# A helical minibinder on ribosomal protein uL10

The starting design is a 64-residue minibinder that lays its first and third helices against a mostly helical face of uL10, a large ribosomal subunit protein from Alphaproteobacteria.

Target sequence: MKTRQLQKKQIVSDLGQSISNTNTMIVSHYQGLTVKEIMVLRRRIDEIGGNFKVTKNSLVRLAVMNTGFEPLSSLFLGPTAIAFSDNSVALAKIMVDYAKENEKLIIKGGIIDSKLIDTNDIKALAALPSIEELRAKIIGTIIAPATKLVSVLQAPAGQLVRMLNTYSSK

Starting binder sequence: SSPLRRLFRRILYVFMVTNDKEELEKLFAEFEKLLKEIKENGEYNEEDEISKQAFEDLKDIYND

In silico complex, binder last:
């Protein structure tokens, strides 16, 4: 029979593995949200490949040790939840948009690419156009030098496709 | 990074990976001694507070 200690170790380990693949974490207070309201938010975050977790603050503090999210430890007070993802702008947009729809969600702060950011910075990030919107605006409205635009738009995917074609023709 | 943080990282490794209770309890005593020394020297900062809070949380789980 496993003890409560082993269960808590497993939670810390699983959470640590989940956050090791991400560059963004946003901390929020969820007091007063119903289960249905939390499920709506979780679903929106899941759609971008992110995660929304409500876990004991002590376990979260242990899980973020040895990660770039360690400075968030001071925010894990009260009824907190963490949202984490590789897609910082999309996550910020979802969190900010949801907080506008439901004032019970209060964004406390976060870290993006190892930089501590506050609620105002998160709101500013959420207001930025997506990469797709920015690309469409540059191509359709503002003509940049062809060399700079081509280098930004070229992706390793073209090189990967050539490698796969070589492999398959053998 | 602070000596307290480095010591906590070793405690966390022993707690999560090796689970060597004798070593862990020795490291607990070392942590408490170092924490006392840092507070007496007036060198206690926010990084040390983060490490101290994490240490207390780990001890609570260990004593579960």
């Amino acid at each position: 029979m496993k003890t409560r200690q082993l269960q808590k170790k497993q939670i810390v380990s699983d959470l640590g593995q989940s956050i090791s693949n991400t560059n963004t974490m946003i901390v929020s207070h969820y007091q007063g949200l119903t289960v249905k309201e939390i499920m709506v938010l979780r679903r929106r975050i899941d759609e971008i490949g992110g995660n929304f977790k409500v876990t004991k603050n002590s376990l979260v503090r242990l899980a973020v040790m040895n990660t770039g999210f360690e400075p968030l430890s001071s925010l894990f007070l009260g009824p907190t939840a963490i949202a984490f993802s590789d897609n910082s702008v999309a996550l910020a947009k979802i969190m900010v948009d949801y907080a506008k729809e439901n004032e019970k969600l209060i964004i406390k702060g976060g870290i993006i690419d190892s930089k501590l950011i506050d609620t105002n910075d998160i709101k500013a990030l959420a207001a930025l156009p997506s990469i797709e919107e920015l690309r469409a605006k540059i191509i359709g409205t503002i003509i940049a030098p062809a060399t700079k635009l081509v280098s930004v738009l070229q992706a390793p995917a073209g090189q990967l496709v050539r490698m796969l074609n070589t492999y398959s023709s053998k | 990074s602070s000596p307290l943080r480095r010591l906590f990282r070793r405690i966390l490794y022993v707690f999560m990976v090796t689970n060597d209770k004798e070593e862990l309890e020795k490291l607990f005593a070392e942590f408490e001694k170092l924490l006392k020394e840092i507070k007496e020297n007036g060198e206690y900062n926010e990084e040390d507070e983060i490490s101290k809070q994490a240490f207390e949380d780990l001890k609570d789980i260990y004593n579960d």

On binder helix 1, Phe15 and Met16 rest on the target around Lys9, Phe8 meets target Met65, and Arg5 pairs with target Glu70. Binder helix 3 runs from Ile50, near target Glu70, to Ile61, near target Gln5. All structures and binding outcomes here are computational estimates, and none has been measured. Every mutation is in the binder, and each design is built on the running best and compared with it.

## The two contact helices

The first design combines p.Arg5Ser and p.Leu12Ile, and computed binding falls sharply. Binder Arg5 forms a salt bridge with target Glu70, while Leu12 only grazes target Leu62, Met65 and Asn66. Serine is too short for that bridge, and isoleucine branches closer to the backbone than leucine. The variant has no reliable pose, and either mutation could be responsible.

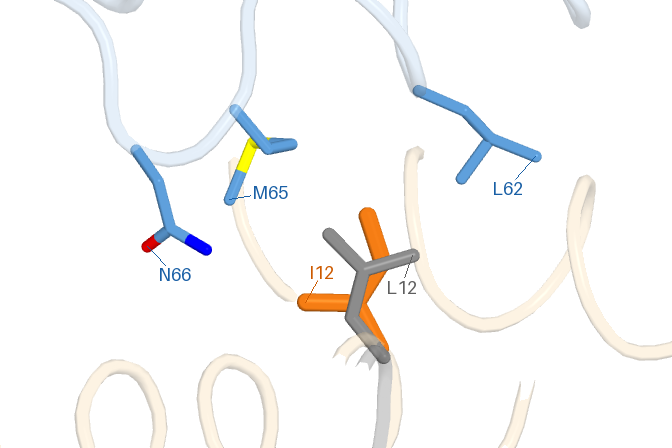
The p.Leu12Ile site with target Leu62, Met65 and Asn66, showing the old side chain in gray, the new one in orange and target residues in blue. Here and below, any dashes link polar atoms that lie close in one sampled model; only those that persist from model to model count as bonds in the text.

With p.Phe8Leu, p.Phe15His, p.Met16Glu and p.Ile50Thr, the design is far less likely to bind, by the model. The original residues all provide packing, against target Met65, Gln5 and Lys9, Val12 and Ser13, and Glu70 and Ser73, respectively. Smaller or more polar replacements plausibly strip away too much nonpolar surface, and no dependable complex emerges.

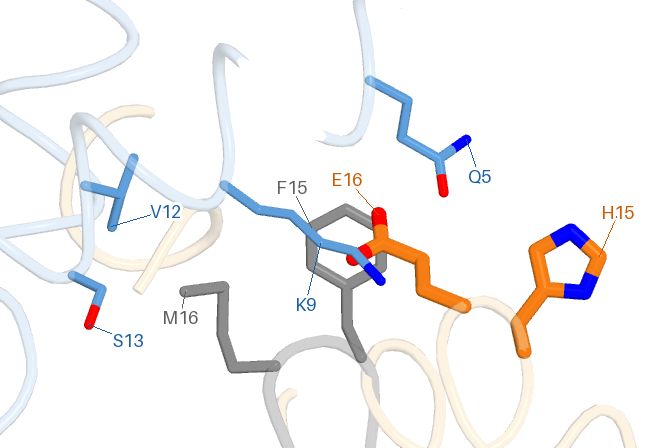
Mutations p.Phe15His and p.Met16Glu, laid onto the earlier pose beside target Gln5, Lys9, Val12 and Ser13.

The pair p.Arg9Ser and p.Ile61Arg is expected to reduce affinity greatly. Binder Arg9 hydrogen-bonds to target Asn66, and Ile61 nestles among target Gln5, Lys8 and Leu59. The model cannot place the variant with confidence. Arginine beside a target lysine may be repelled, though the shortened residue 9 could also matter.

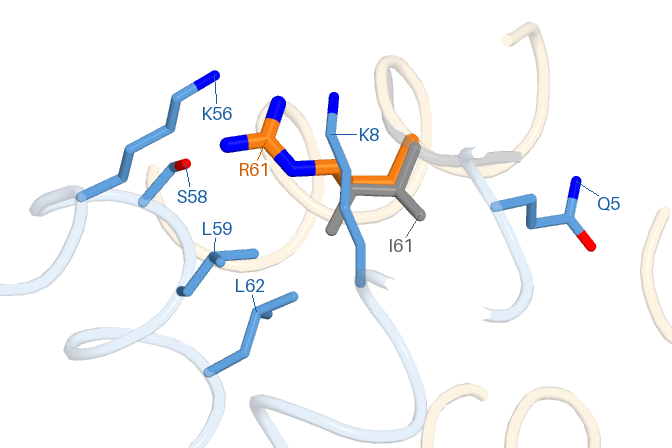
Mutation p.Ile61Arg, laid onto the earlier pose near target Gln5, Lys8 and Leu59.

Computed binding also drops steeply with p.Gln53Met and p.Tyr62Glu, leaving the pose uncertain. In the running best, binder Gln53 lies against target Arg61, and Tyr62 has a backbone hydrogen bond with target Gln5. Such a bond need not depend on the side chain, so the contacts offer little explanation.

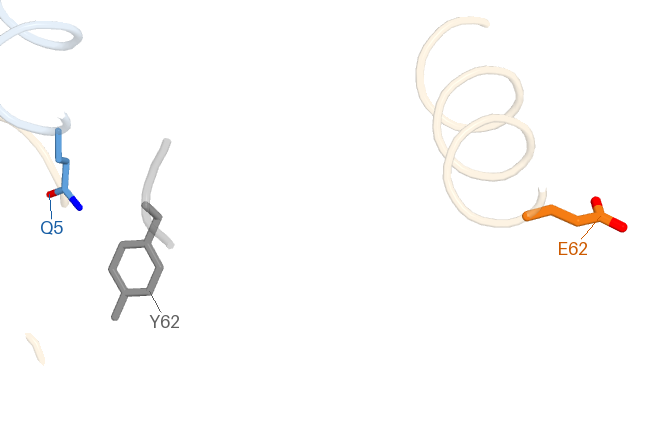
Mutation p.Tyr62Glu, laid onto the earlier pose near target Gln5.

## The ends of helix 3

A charge reversal, p.Glu46Lys, leaves predicted affinity about the same. The glutamate merely brushes target Ser74, and the lysine finds no lasting partner, as suits a peripheral position. The starting design remains the running best.

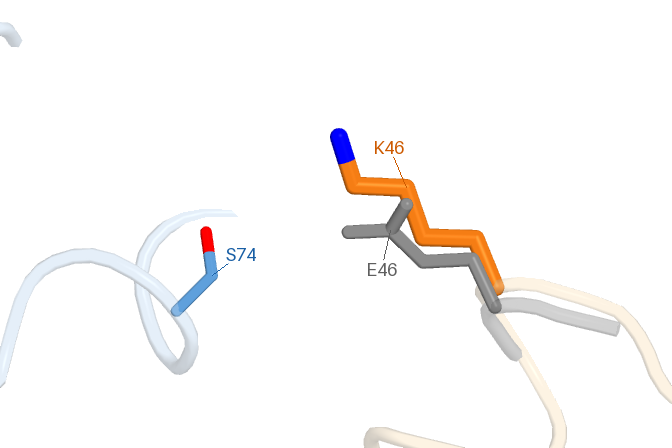
Mutation p.Glu46Lys beside target Ser74.

The isomer swap p.Ile61Leu is expected to enhance affinity, and it becomes the running best. Leucine keeps the backbone hydrogen bond with target Gln5 and the packing on Gln5 and Lys8, but gives up Leu59. Elsewhere, binder Ile50 gains target Met65 while several contacts lapse. The contacts do not clearly explain the gain; leucine's greater preference for helices may contribute.

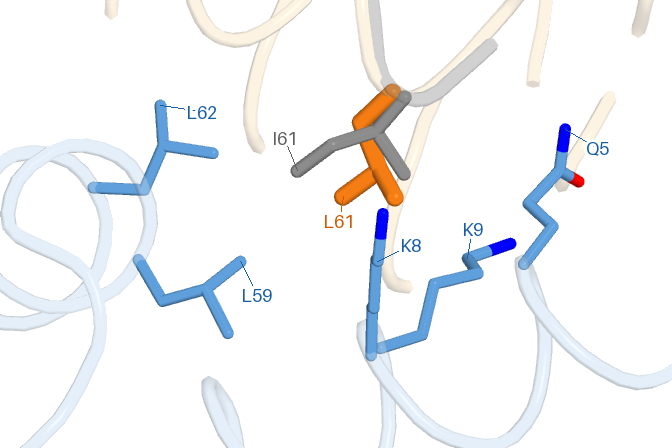
Mutation p.Ile61Leu among target Gln5, Lys8, Lys9, Leu59 and Leu62.

## Helix 1 and the binder's tail

Together, p.Arg5Ile and p.Arg9Lys make little difference to computed binding and are not kept. In the running best, both arginines pair with target Glu70. Binder Ile5 turns to target Met65 instead, while Lys9 also leans on Met65 and preserves a salt bridge to Glu70. The new packing and the remaining charge pair may offset the lost bridge.

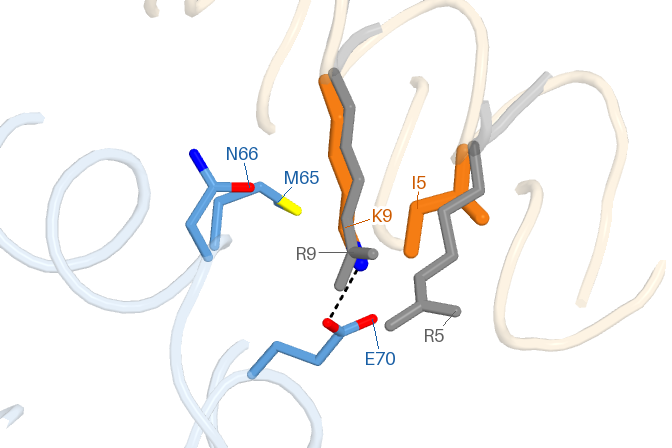
Mutations p.Arg5Ile and p.Arg9Lys with target Met65, Asn66 and Glu70.

On its own, p.Leu12Ala makes the design much less likely to bind, by the model, and no credible pose remains. Binder Leu12 has only glancing contact with target Leu62, Met65 and Asn66, so the size of the effect is instructive. Its bulk probably fills space between the proteins or supports neighbouring side chains.

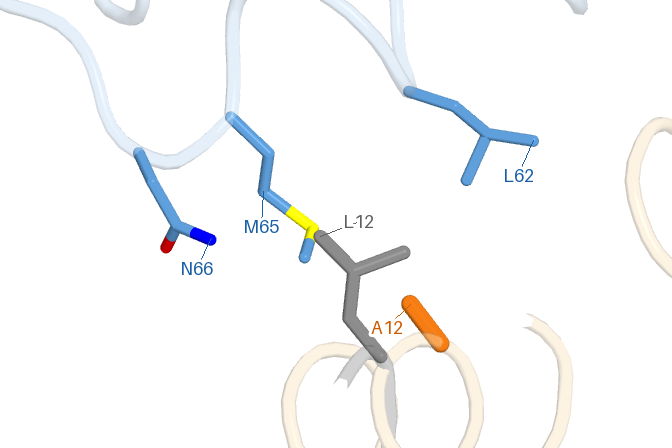
Mutation p.Leu12Ala facing target Leu62, Met65 and Asn66.

A large fall in computed binding follows p.Phe8Ala, p.Leu12Glu, p.Asn19Pro and p.Ala54Gly. Binder Phe8 and Ala54 both sit on target Met65, with Leu12 nearby, and Asn19 skims target Met1 and Lys9. The mutations remove nonpolar bulk, bring a charge to an oily patch and alter backbone flexibility. Any of these could explain why the model finds no settled pose.

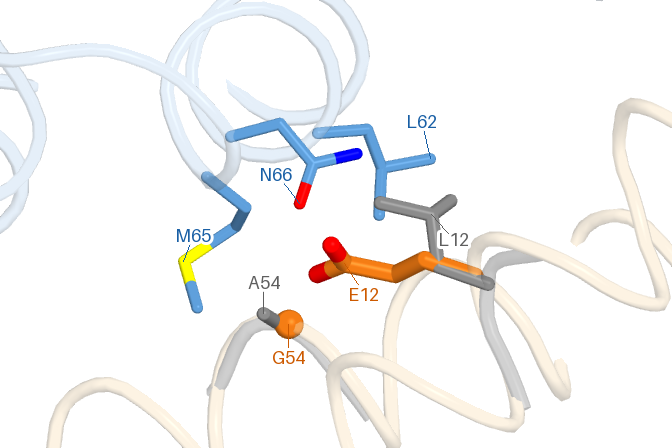
Mutations p.Leu12Glu and p.Ala54Gly, laid onto the earlier pose near target Leu62, Met65 and Asn66.

Predicted affinity holds steady with p.Tyr62Met, which is not carried forward. Methionine retains the backbone hydrogen bond with target Gln5, while nearby contacts are traded: binder Leu61 loses its own bond to Gln5, and Leu58 gains target Leu62. The aromatic ring appears dispensable when another long, nonpolar side chain replaces it.

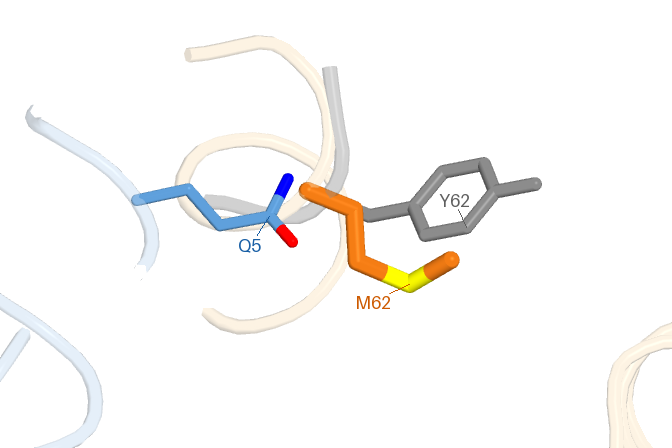
Mutation p.Tyr62Met beside target Gln5.

## The target's Met65 patch and the length of helix 3

Computed binding goes up with p.Glu46Lys and p.Ser51His, and both enter the running best. Binder Lys46 again has no stable partner, but His51 reaches target Met65, which serine did not. Because p.Glu46Lys alone was neutral in an earlier background, the histidine ring lying against methionine is the likelier source of the gain.

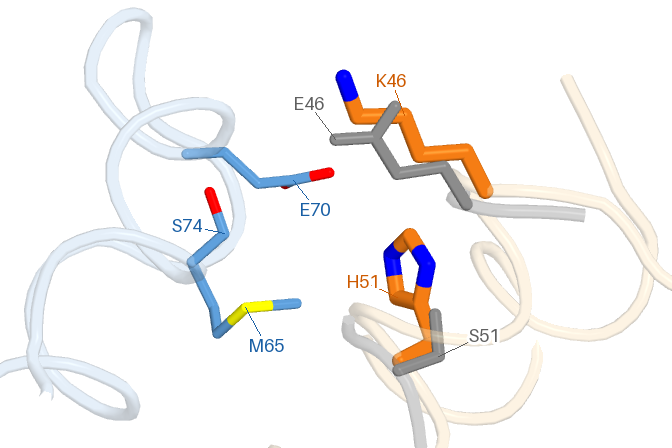
Mutations p.Ser51His and p.Glu46Lys with target Met65, Glu70 and Ser74.

The next design, p.Arg5His, is less likely to bind, by the model. It exchanges the salt bridge with target Glu70 for a hydrogen bond to target Asn66. Histidine is shorter and mostly uncharged, and that bond may be poor compensation here, although the p.Arg5Ile design shows that losing this bridge is not always costly.

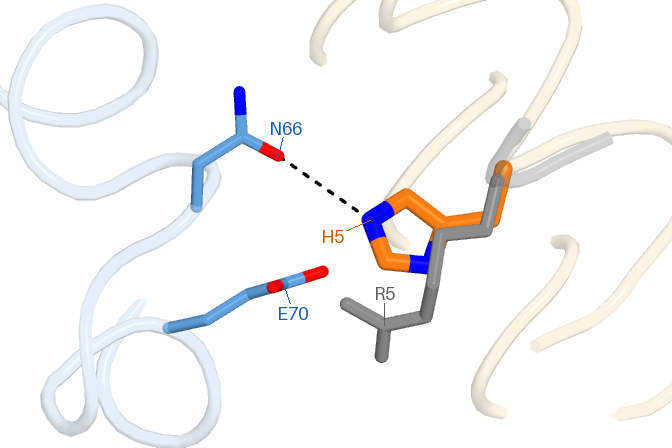
Mutation p.Arg5His with target Asn66 and Glu70.

Truncation by p.Leu61Ala is expected to reduce affinity markedly. Leucine packs against target Gln5 and Lys8 and has a backbone hydrogen bond with Gln5, whereas alanine scarcely reaches either. A regained hydrogen bond between binder Arg9 and target Asn66 does not compensate. Position 61 seems to need a sizeable nonpolar group against the carbon stems of these polar residues.

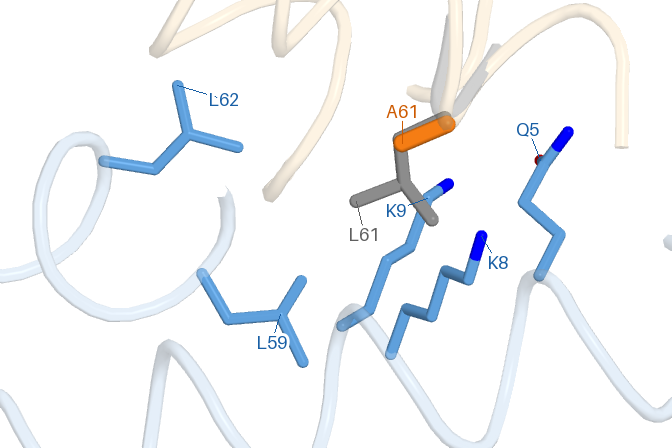
Mutation p.Leu61Ala among target Gln5, Lys8, Lys9, Leu59 and Leu62.

Combining p.Asp57Leu with p.Tyr62Asn sends computed binding far down, with no trustworthy pose. Binder Asp57 contacts target Ser58 and Leu62 and forms a salt bridge with target Arg61, which leucine cannot make. Asparagine also replaces the large side chain at binder position 62, near target Gln5, with a small polar one. The two effects cannot be separated.

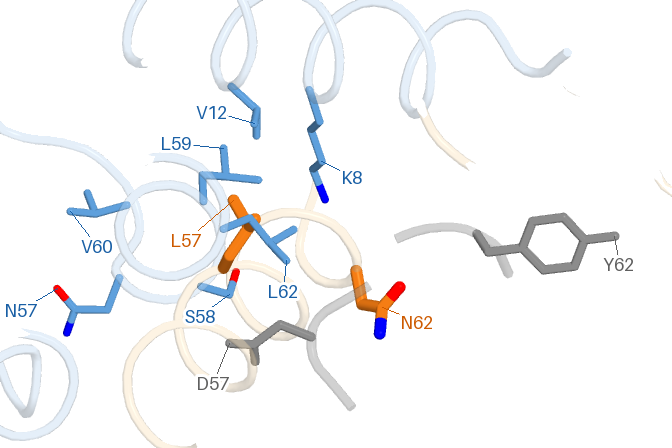
Mutations p.Asp57Leu and p.Tyr62Asn, laid onto the earlier pose near target Lys8, Ser58, Leu59 and Leu62.

Lengthening an acid with p.Asp60Glu has no appreciable effect on predicted affinity. Neither side chain holds a contact with the target in this background, and the running best stands.

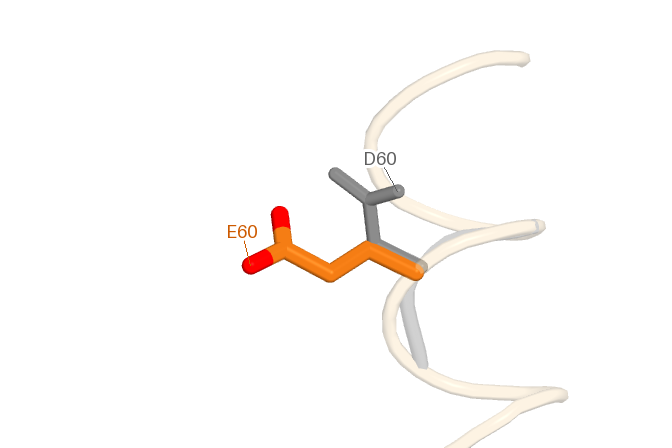
Mutation p.Asp60Glu, with no target residue close enough to be drawn.

With p.Lys21Arg and p.His51Met, computed binding goes down. Binder position 21, on helix 2, loses only a faint touch on target Met1. Met51 just skims target Met65 and Glu70, where histidine sat firmly on Met65. This supports a role for the ring, though the mutations are not tested separately.

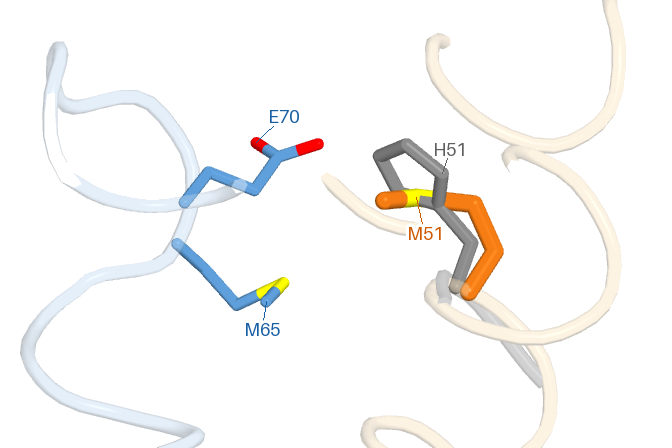
Mutation p.His51Met with target Met65 and Glu70.

## Around the target's Leu62

A design carrying p.Arg5Ala, p.Leu12Phe, p.Val14Ile and p.Asp60Glu is more likely to bind, by the model, and becomes the running best. Binder Phe12 packs against target Val12 and Leu62, where leucine made only light contact with the surface. Glu60 now forms a salt bridge with target Lys56, Ala5 gives up the bridge to target Glu70, and position 14 stays out of contact. Fuller packing at position 12 fits the earlier loss with alanine, but no design isolates its contribution.

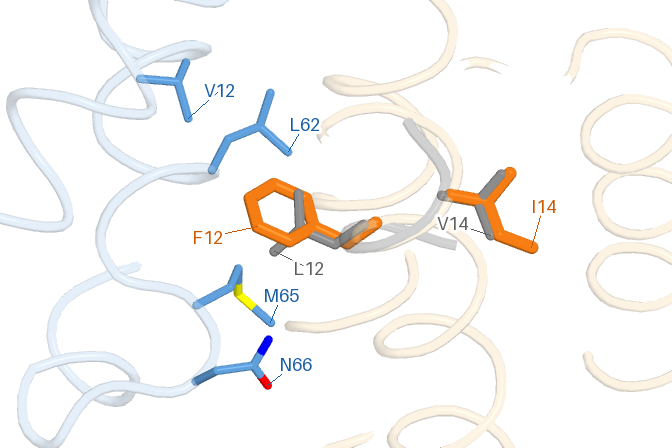
Mutations p.Leu12Phe and p.Val14Ile with target Val12, Leu62, Met65 and Asn66.

Introducing p.Leu58Phe and p.Tyr62Ile is expected to reduce affinity severely, and the pose becomes unreliable. Binder Leu58 lies at the edge of target Leu62, and Tyr62 holds its backbone bond with target Gln5. A new ring may crowd the space near binder Phe12, or branched isoleucine may disturb the helix end.

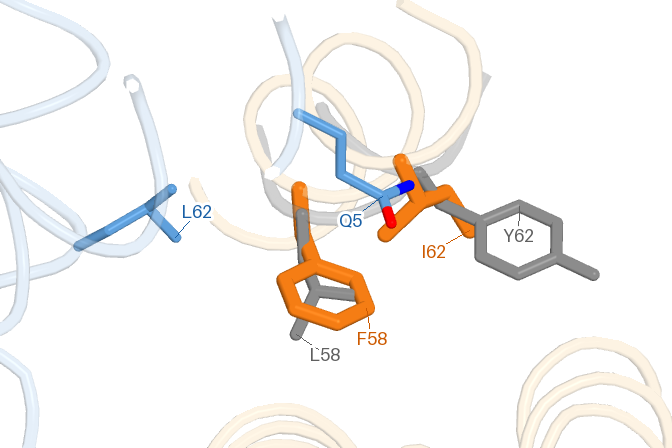
Mutations p.Leu58Phe and p.Tyr62Ile with target Gln5 and Leu62.

The single mutation p.Ala54Leu lowers computed binding. Alanine touches only target Met65, while leucine also reaches target Arg61 and Leu62. However, binder Ile50 loses Met65, and Arg9 loses its packing on target Asn66. The larger side chain probably wedges into a close fit, so its extra contacts come at its neighbours' expense.

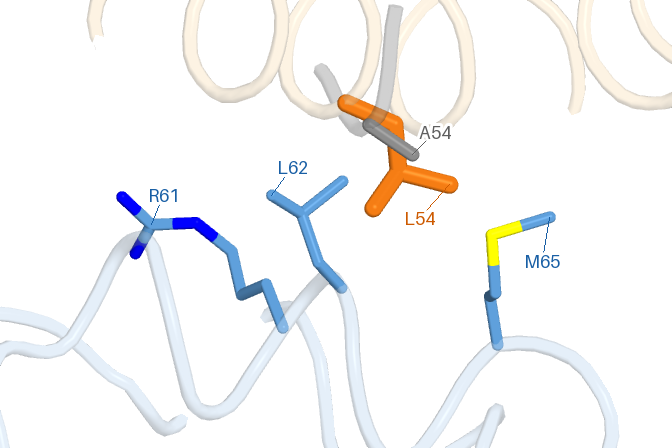
Mutation p.Ala54Leu against target Arg61, Leu62 and Met65.

## The whole interface

The best design overall carries p.Arg5Ala, p.Leu12Phe, p.Val14Ile, p.Glu46Lys, p.Ser51His, p.Asp60Glu and p.Ile61Leu. Its interface is confidently modelled, and it is far more likely to bind than the starting design, by the model.

Final binder sequence: SSPLARLFRRIFYIFMVTNDKEELEKLFAEFEKLLKEIKENGEYNKEDEIHKQAFEDLKELYND

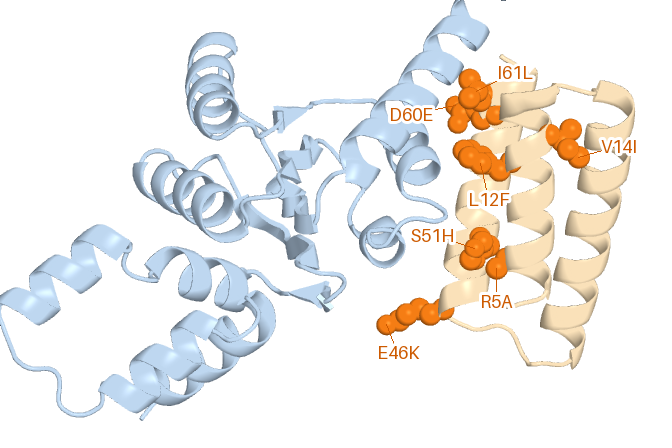
The final complex, with the target pale blue, the binder pale orange and side chains that differ from the start as orange spheres.

The predictions favor a well-filled nonpolar centre over target Val12, Leu62 and Met65. That means a large hydrophobic residue at binder position 12, with Phe8, Ile50, His51 and a small Ala54 gathered around Met65. On the target's first helix, they favor leucine at binder position 61 against Gln5 and Lys8, while Phe15 and Met16 stay on Lys9. Binder position 62 accepts tyrosine or methionine.

Around this centre, the favored design pairs binder Asp57, Glu60 and Asp64 with target Arg61, Lys56 and Lys8, respectively, and binder Arg9 with target Asn66, although none of these pairings is tested alone. It manages without the bridge from binder position 5 to target Glu70.

The clearest things to avoid are alanine at binder positions 12 and 61, leucine at 54 and histidine at 5. Designs that put new charges into the packing positions also fare poorly in the model, though always alongside other mutations.